# Nanobody substitutions against the cysteine metabolism repressor

An arginine on a helix of the cysteine metabolism repressor from Bacillota stands out in this binding site, meeting both acidic and aromatic side chains from the starting nanobody's CDR3. Around it lie basic and acidic patches and a short glycine-containing loop.

Target sequence: MKLSTRGRYGLMAMYHLAENYGEGPLSVNYIAEAEDLSVAYLEQLFSRLKTRKLVKSIRGAQGGYVLARPPEEIAIGDVISALEGEMSFSCCSAEDEISCERGEACSAKSILDRIQAQVDSVLDSMTLADMRQ

Starting nanobody: QVQLQESGGGLVQPGGSLRLSCAASGRTSSSDARSWFRQAPGKEREFVAVALARRGRTFYADSVQGRFTVSRDDAKNTVYLQMNSLKPEDTAVYYCAIDNFYGEDDFYDYWGQGTQVTVSS

The predicted pose of the binder on its target:
Amino acid sequence: MKLSTRGRYGLMAMYHLAENYGEGPLSVNYIAEAEDLSVAYLEQLFSRLKTRKLVKSIRGAQGGYVLARPPEEIAIGDVISALEGEMSFSCCSAEDEISCERGEACSAKSILDRIQAQVDSVLDSMTLADMRQ
Amino acid sequence: QVQLQESGGGLVQPGGSLRLSCAASGRTSSSDARSWFRQAPGKEREFVAVALARRGRTFYADSVQGRFTVSRDDAKNTVYLQMNSLKPEDTAVYYCAIDNFYGEDDFYDYWGQGTQVTVSS
Repeated sequence: MKLSTRGRYGLMAMYHLAENYGEGPLSVNYIAEAEDLSVAYLEQLFSRLKTRKLVKSIRGAQGGYVLARPPEEIAIGDVISALEGEMSFSCCSAEDEISCERGEACSAKSILDRIQAQVDSVLDSMTLADMRQ
Repeated sequence: QVQLQESGGGLVQPGGSLRLSCAASGRTSSSDARSWFRQAPGKEREFVAVALARRGRTFYADSVQGRFTVSRDDAKNTVYLQMNSLKPEDTAVYYCAIDNFYGEDDFYDYWGQGTQVTVSS
């Protein structure tokens, strides 16, 4: 399990929307300039966040993105999973993502499942509102 | 390295139902998101539904919420789209996609060839 630049930049973009919540949409260009990111890259991040119902797009010259819900209702884990996939400790591999043939027979499964539960709990309990402090 | 094959499309009357399937071959990750998109003639491709991995969460476009159900069978490496209460505006080519999280620059790295769904009387 590893947090890539997608997850980090996604949280940074969502932070901008959280700070501006209730004051209208922010344009992709504004966020791109503020974070020194490409517009094309941010559009891909927002497209993914939109499919997970975390943001809404607003059309027009004054458009951009807004949060789909108040910052306190958007879990950090939801942002990360939208951009990094569902994080898992439960399989063996030599690479980044794990497809494990051992399944229920894996001798490490018990402790990895317990670790997984703690990570899930932390990510579900933290929200975008926590970033504002 | 991953190939996706959709099936189950066809012609159906308004109010009818269809079930689409998308079988993946090649090496996939259980953490990948499995998605459905559609494209009507002359329109841009639009999101329909996504099934997330491990925790079983699903999300839907507003236009299909309550009528379509996405599900996945990881043992068969297959994602399904149950489409009920079909309307003429659901007419489109339906594509499945896998969101591969290995690369930092691309989203939805793998796409199927599409299957046609036509809803007309």

All structures and binding outcomes here are computational predictions, made in silico rather than measured. Numbering is sequential along each chain, not by an antibody scheme. Substitutions are always in the nanobody, and each variant is built on and compared with the parent sequence, the best design so far.

1. R54Y and Y108F. In CDR2, R54 forms salt bridges with target E86 and D120, touches Q116 and hydrogen-bonds to the M87 backbone. In CDR3, Y108 rests against target R48. The variant ranks better and becomes the parent sequence. Y54 lies against target S81, while F108 has no stable contact. Binder R55 gains a salt bridge to target D120, as does binder D99 to target R6, although CDR3 loses its backbone hydrogen bonds to R6. The rearranged charge pairs may explain the gain, but neither substitution can be credited alone.

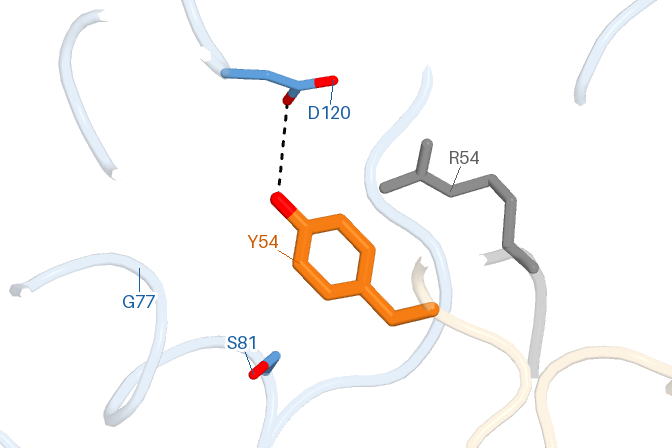
R54Y near target G77, S81 and D120, with the old binder laid onto the new pose (old side chain gray, new orange, target residues blue). Dashes in these pictures mark polar contacts in a single prediction; the discussion ignores those that don't recur across predictions.

2. R57H, D105L and F107Y. R57 in CDR2 pairs with target D78. In CDR3, D105 hydrogen-bonds to target T5 and Y41, and F107 nestles among target R6, Y41, Q44, L45 and R48. This variant comes out far behind in the prediction and is dropped. H57 only grazes the target, L105 touches target Y41, and Y107 retains just target Q44. Binder D99 also loses its bridge to target R6. Lost charge pairs and a poorly seated ring probably both contribute.

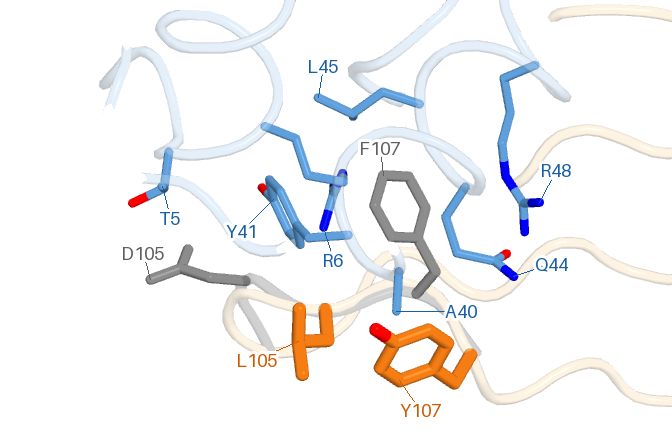
F107Y and D105L beside target T5, R6, Y41, Q44, L45 and R48.

3. S31E, R55F and F59Y. S31 in CDR1 touches target G85 and E86. In CDR2, R55 bridges target D120 and D124, and F59 leans on target R52 and K53. By the model, the variant is far less likely to bind, so the parent stays. It cannot be placed reliably, but removing a cation from the aspartates and adding an acid near target E86 are both plausible costs.

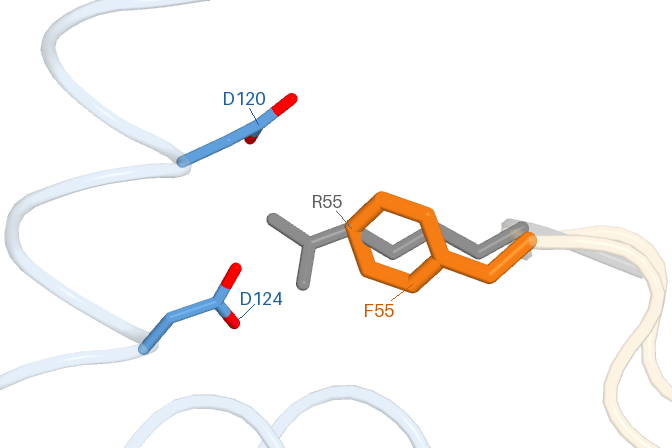
R55F overlaid on the parent's pose, with target D120 and D124.

4. D99G, F101W and F107W. Within CDR3, D99 pairs with target R6, R48 and R52, F101 covers target R6 and L83 to G85, and F107 occupies the pocket around target L45. The result ranks far worse and is discarded. Its position on the target is uncertain. Glycine removes a central charge, and the tryptophans may be too bulky.

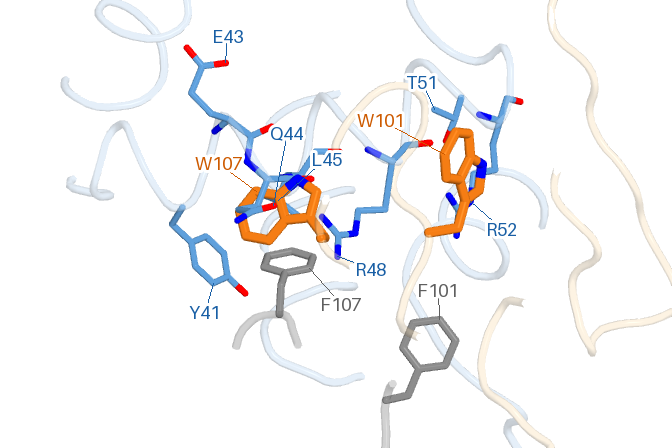
F107W and F101W overlaid on the parent's pose, with target Y41, Q44, L45, R48 and R52.

5. Y102Q, F107L and D109N. Y102 has no lasting contact, F107 fills its pocket, and D109, also in CDR3, forms a salt bridge with target R48. The prediction puts this variant far behind the parent, which stays. Q102 brushes target R6, and L107 keeps the pocket contacts except target Y41. N109 loses the salt bridge, and binder D105 loses its hydrogen bond to target T5. These polar losses may matter more than the smaller side chain at 107.

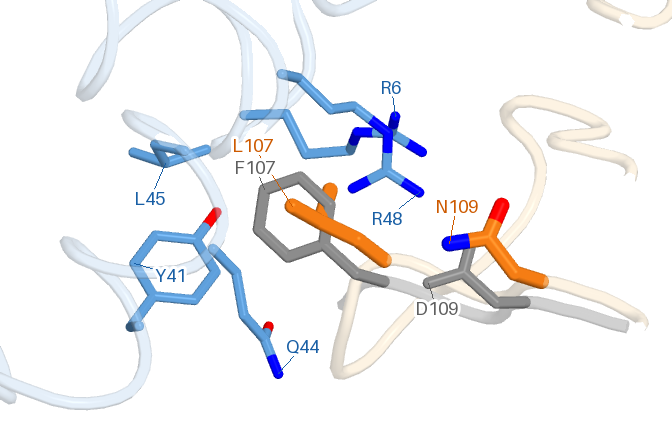
F107L and D109N with target R6, Y41, Q44, L45 and R48.

6. Y54R, R55G and F107L. Y54 touches target S81, R55 pairs with target D120 and D124, and F107 sits against the helix bearing target L45. The variant ranks far worse and is set aside. No dependable binding geometry emerges. Possibly an arginine restored at 54 cannot stand in for the one removed at 55.

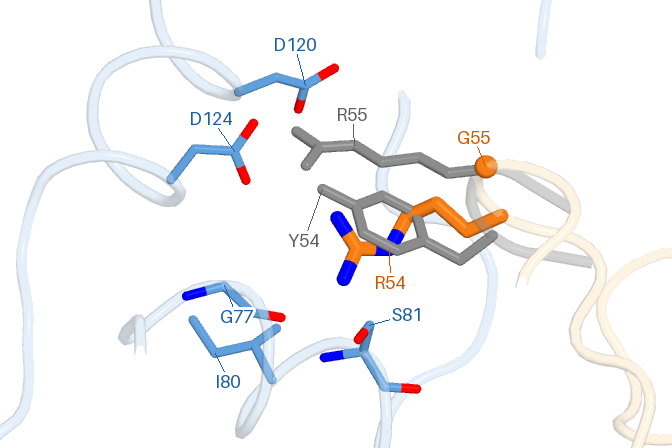
Y54R and R55G overlaid on the parent's pose, near target S81, D120 and D124.

7. R57W and Y102F. R57 makes the salt bridge to target D78, while Y102 has no regular partner. The model finds this variant far less likely to bind, and it is not kept. Its contacts are unresolved, but trading a charge pair for a bulky ring seems a likelier cause than removing the hydroxyl at 102.

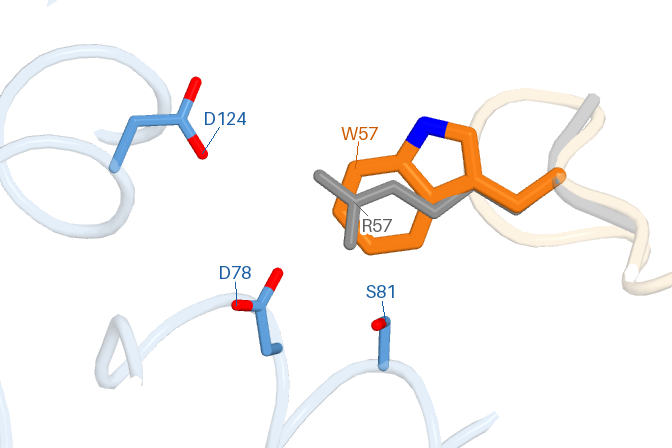
R57W overlaid on the parent's pose, with target D78, S81 and D124.

8. S31H, F59E and Y102H. S31 meets target G85 and E86, F59 lies along target R52 and K53, and Y102 makes no consistent contact. This combination comes out far behind in the prediction, leaving the parent unchanged. Without a trustworthy placement, reasons are tentative: histidine may fit the loop poorly, and glutamate, despite its complementary charge, lacks a ring to lie along the basic side chains.

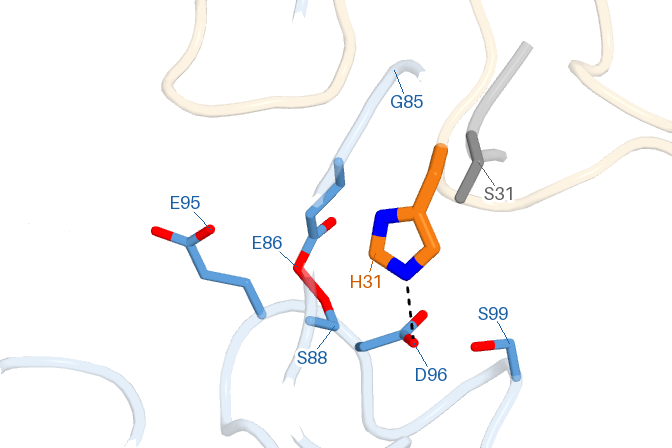
S31H near target G85, E86, S88 and E95.

9. T28I, D106E and F107L. T28 in CDR1 has no stable contact, D106 skims target R6, and F107 is in its pocket. The variant ranks about the same, and the parent is retained. I28 stays unengaged, E106 skims target Y41, and L107 contacts target Y41, Q44, L45 and R48. Binder E104 gains contact with target T5, while binder F101 loses target E84 and G85. Leucine thus appears to be an adequate hydrophobic filler, at least in this combination.

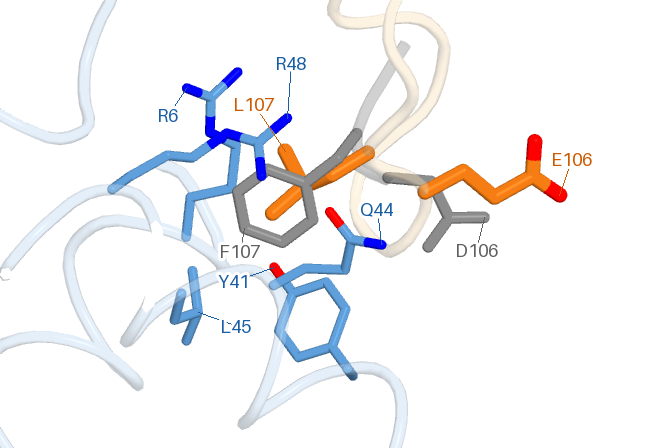
F107L and D106E with target R6, Y41, Q44, L45 and R48.

10. S31N, F59Y and E104N. S31 rests on target G85 and E86, F59 rests on target R52 and K53, and E104 has no persistent partner. More likely to bind by the model, this variant becomes the parent sequence. N31 keeps the loop contacts and adds hydrogen bonds to the backbone of target E84 and E86. Y59 touches the same residues as before, and N104 grazes target R6. Binder Y54 reaches target E86, although the bridges from binder R55 to target D120 and from binder D99 to target R52 are lost. The amide's backbone bonds are a plausible source of the gain, though S31N is not tested alone.

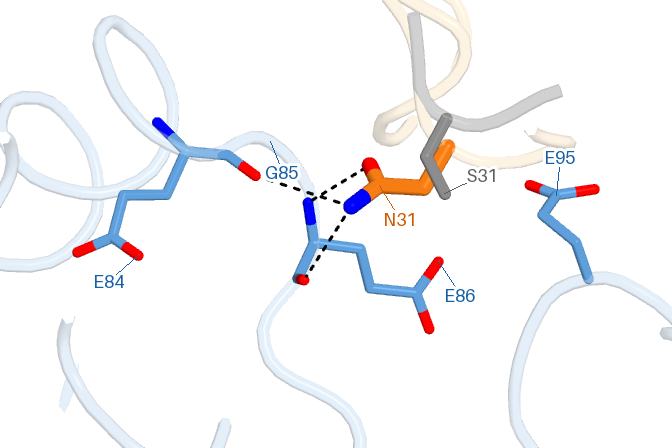
S31N with target E84, G85, E86 and E95.

11. L52D, Y102G and G103D. L52 in CDR2 makes only glancing contact with target R52 and S81, and neither CDR3 residue engages the target consistently. The variant comes out ahead in the prediction, and all three substitutions carry forward. Binder D52 forms a salt bridge with target R52, which binder V50 now also touches. G102 and D103 remain unengaged. Giving that arginine an acidic partner probably helps, though a change in CDR3 shape could contribute.

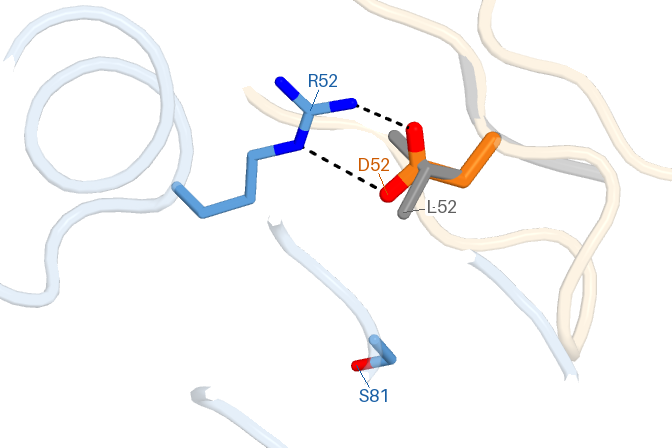
L52D with target R52 and S81.

12. Y54D, Y59E and D105N. Y54 covers target S81, G85 and E86, and Y59 lies against target R52. D105 makes backbone hydrogen bonds with target T5 and Y41. The variant ranks far worse and is dropped. The model finds no convincing arrangement for it. Two aromatic surfaces are gone, and D54 may be repelled by target E86.

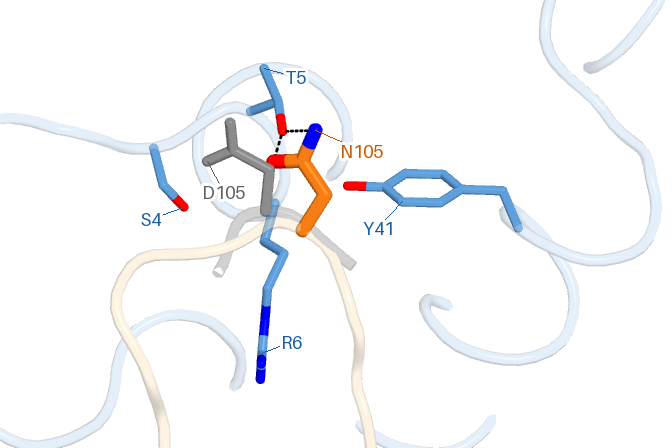
D105N with target S4, T5, R6 and Y41.

13. N31R and V50W. N31 hydrogen-bonds to the backbone of target E84 and E86, and V50 in CDR2 touches target R52. Binding is far less likely by the model, so the parent stands. The complex is too uncertain to interpret, but arginine may be too long to reproduce the amide's bonds, and tryptophan may crowd target R52.

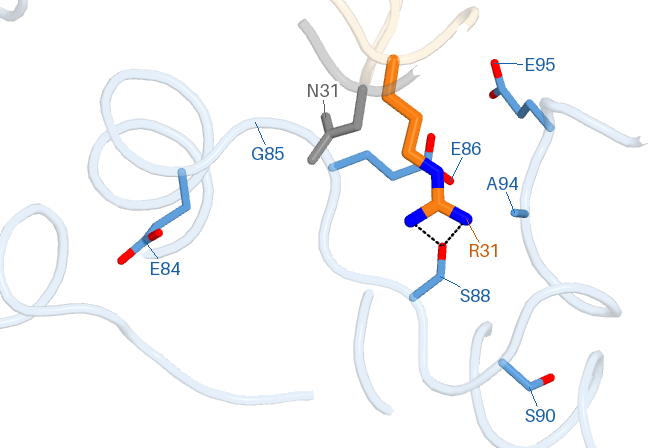
N31R near target E84, G85, E86 and E95.

14. V50R and D52Y. Both original residues meet target R52, V50 through nonpolar contact and D52 through a salt bridge. The pair falls far behind in the prediction and is not adopted. No reliable pose results. Placing a cation beside target R52 while removing its acidic partner is likely unfavorable.

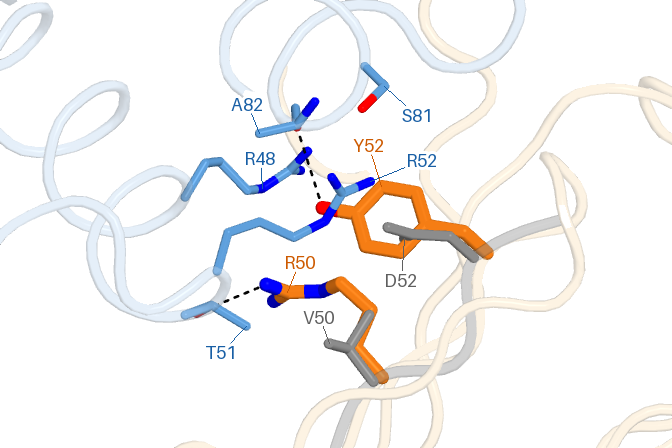
D52Y and V50R with target R48, T51, R52, S81 and A82.

15. A33F, R57S and F107A. A33 in CDR1 lightly touches target R52, R57 pairs with target D78, and F107 fills its pocket, which now includes target L83. This variant ranks far worse and is discarded. Its placement is unresolved. An emptied pocket, a lost salt bridge and crowding at 33 could each contribute.

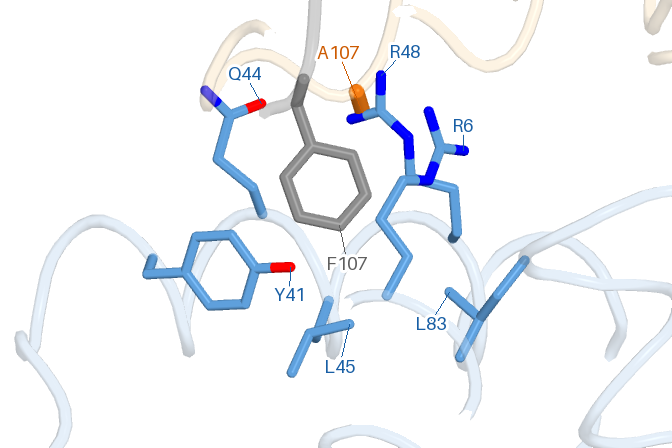
F107A overlaid on the parent's pose, with target R6, Y41, Q44, L45, R48 and L83.

The best design overall is variant 11, carrying S31N, L52D, R54Y, F59Y, Y102G, G103D, E104N and Y108F. It ranks far better than the start, and its interface is predicted with confidence.

Final nanobody: QVQLQESGGGLVQPGGSLRLSCAASGRTSSNDARSWFRQAPGKEREFVAVADAYRGRTYYADSVQGRFTVSRDDAKNTVYLQMNSLKPEDTAVYYCAIDNFGDNDDFFDYWGQGTQVTVSS

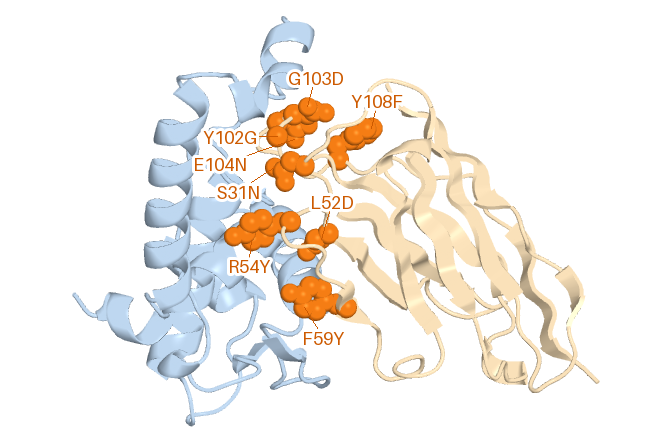
The final complex, with the target pale blue, the binder pale orange and side chains that differ from the start as orange spheres.

The predictions favor a binder that matches this target's charges patch by patch. Binder D52, D62, D99 and D109 face the basic patch of target R6, R48, R52 and K53, while binder R55 and R57 pair with target D124 and D78. Hydrophobic side chains suit binder 101, near target L83, and 107, in the pocket around target L45, where phenylalanine fits and leucine seems tolerable. Along target S81 to E86, the favored design has asparagine at 31 for backbone hydrogen bonds and tyrosine at 54. Beside target R52, it has a compact valine at 50 and an aromatic ring at 59.

The predictions disfavor combinations that remove the binder's salt bridges at 52, 55, 57, 99 or 109, replace the rings at 54 or 59 with acids, enlarge 50, or put alanine, tyrosine or tryptophan at 107. Every variant changes several residues, so these preferences for single positions remain inferences.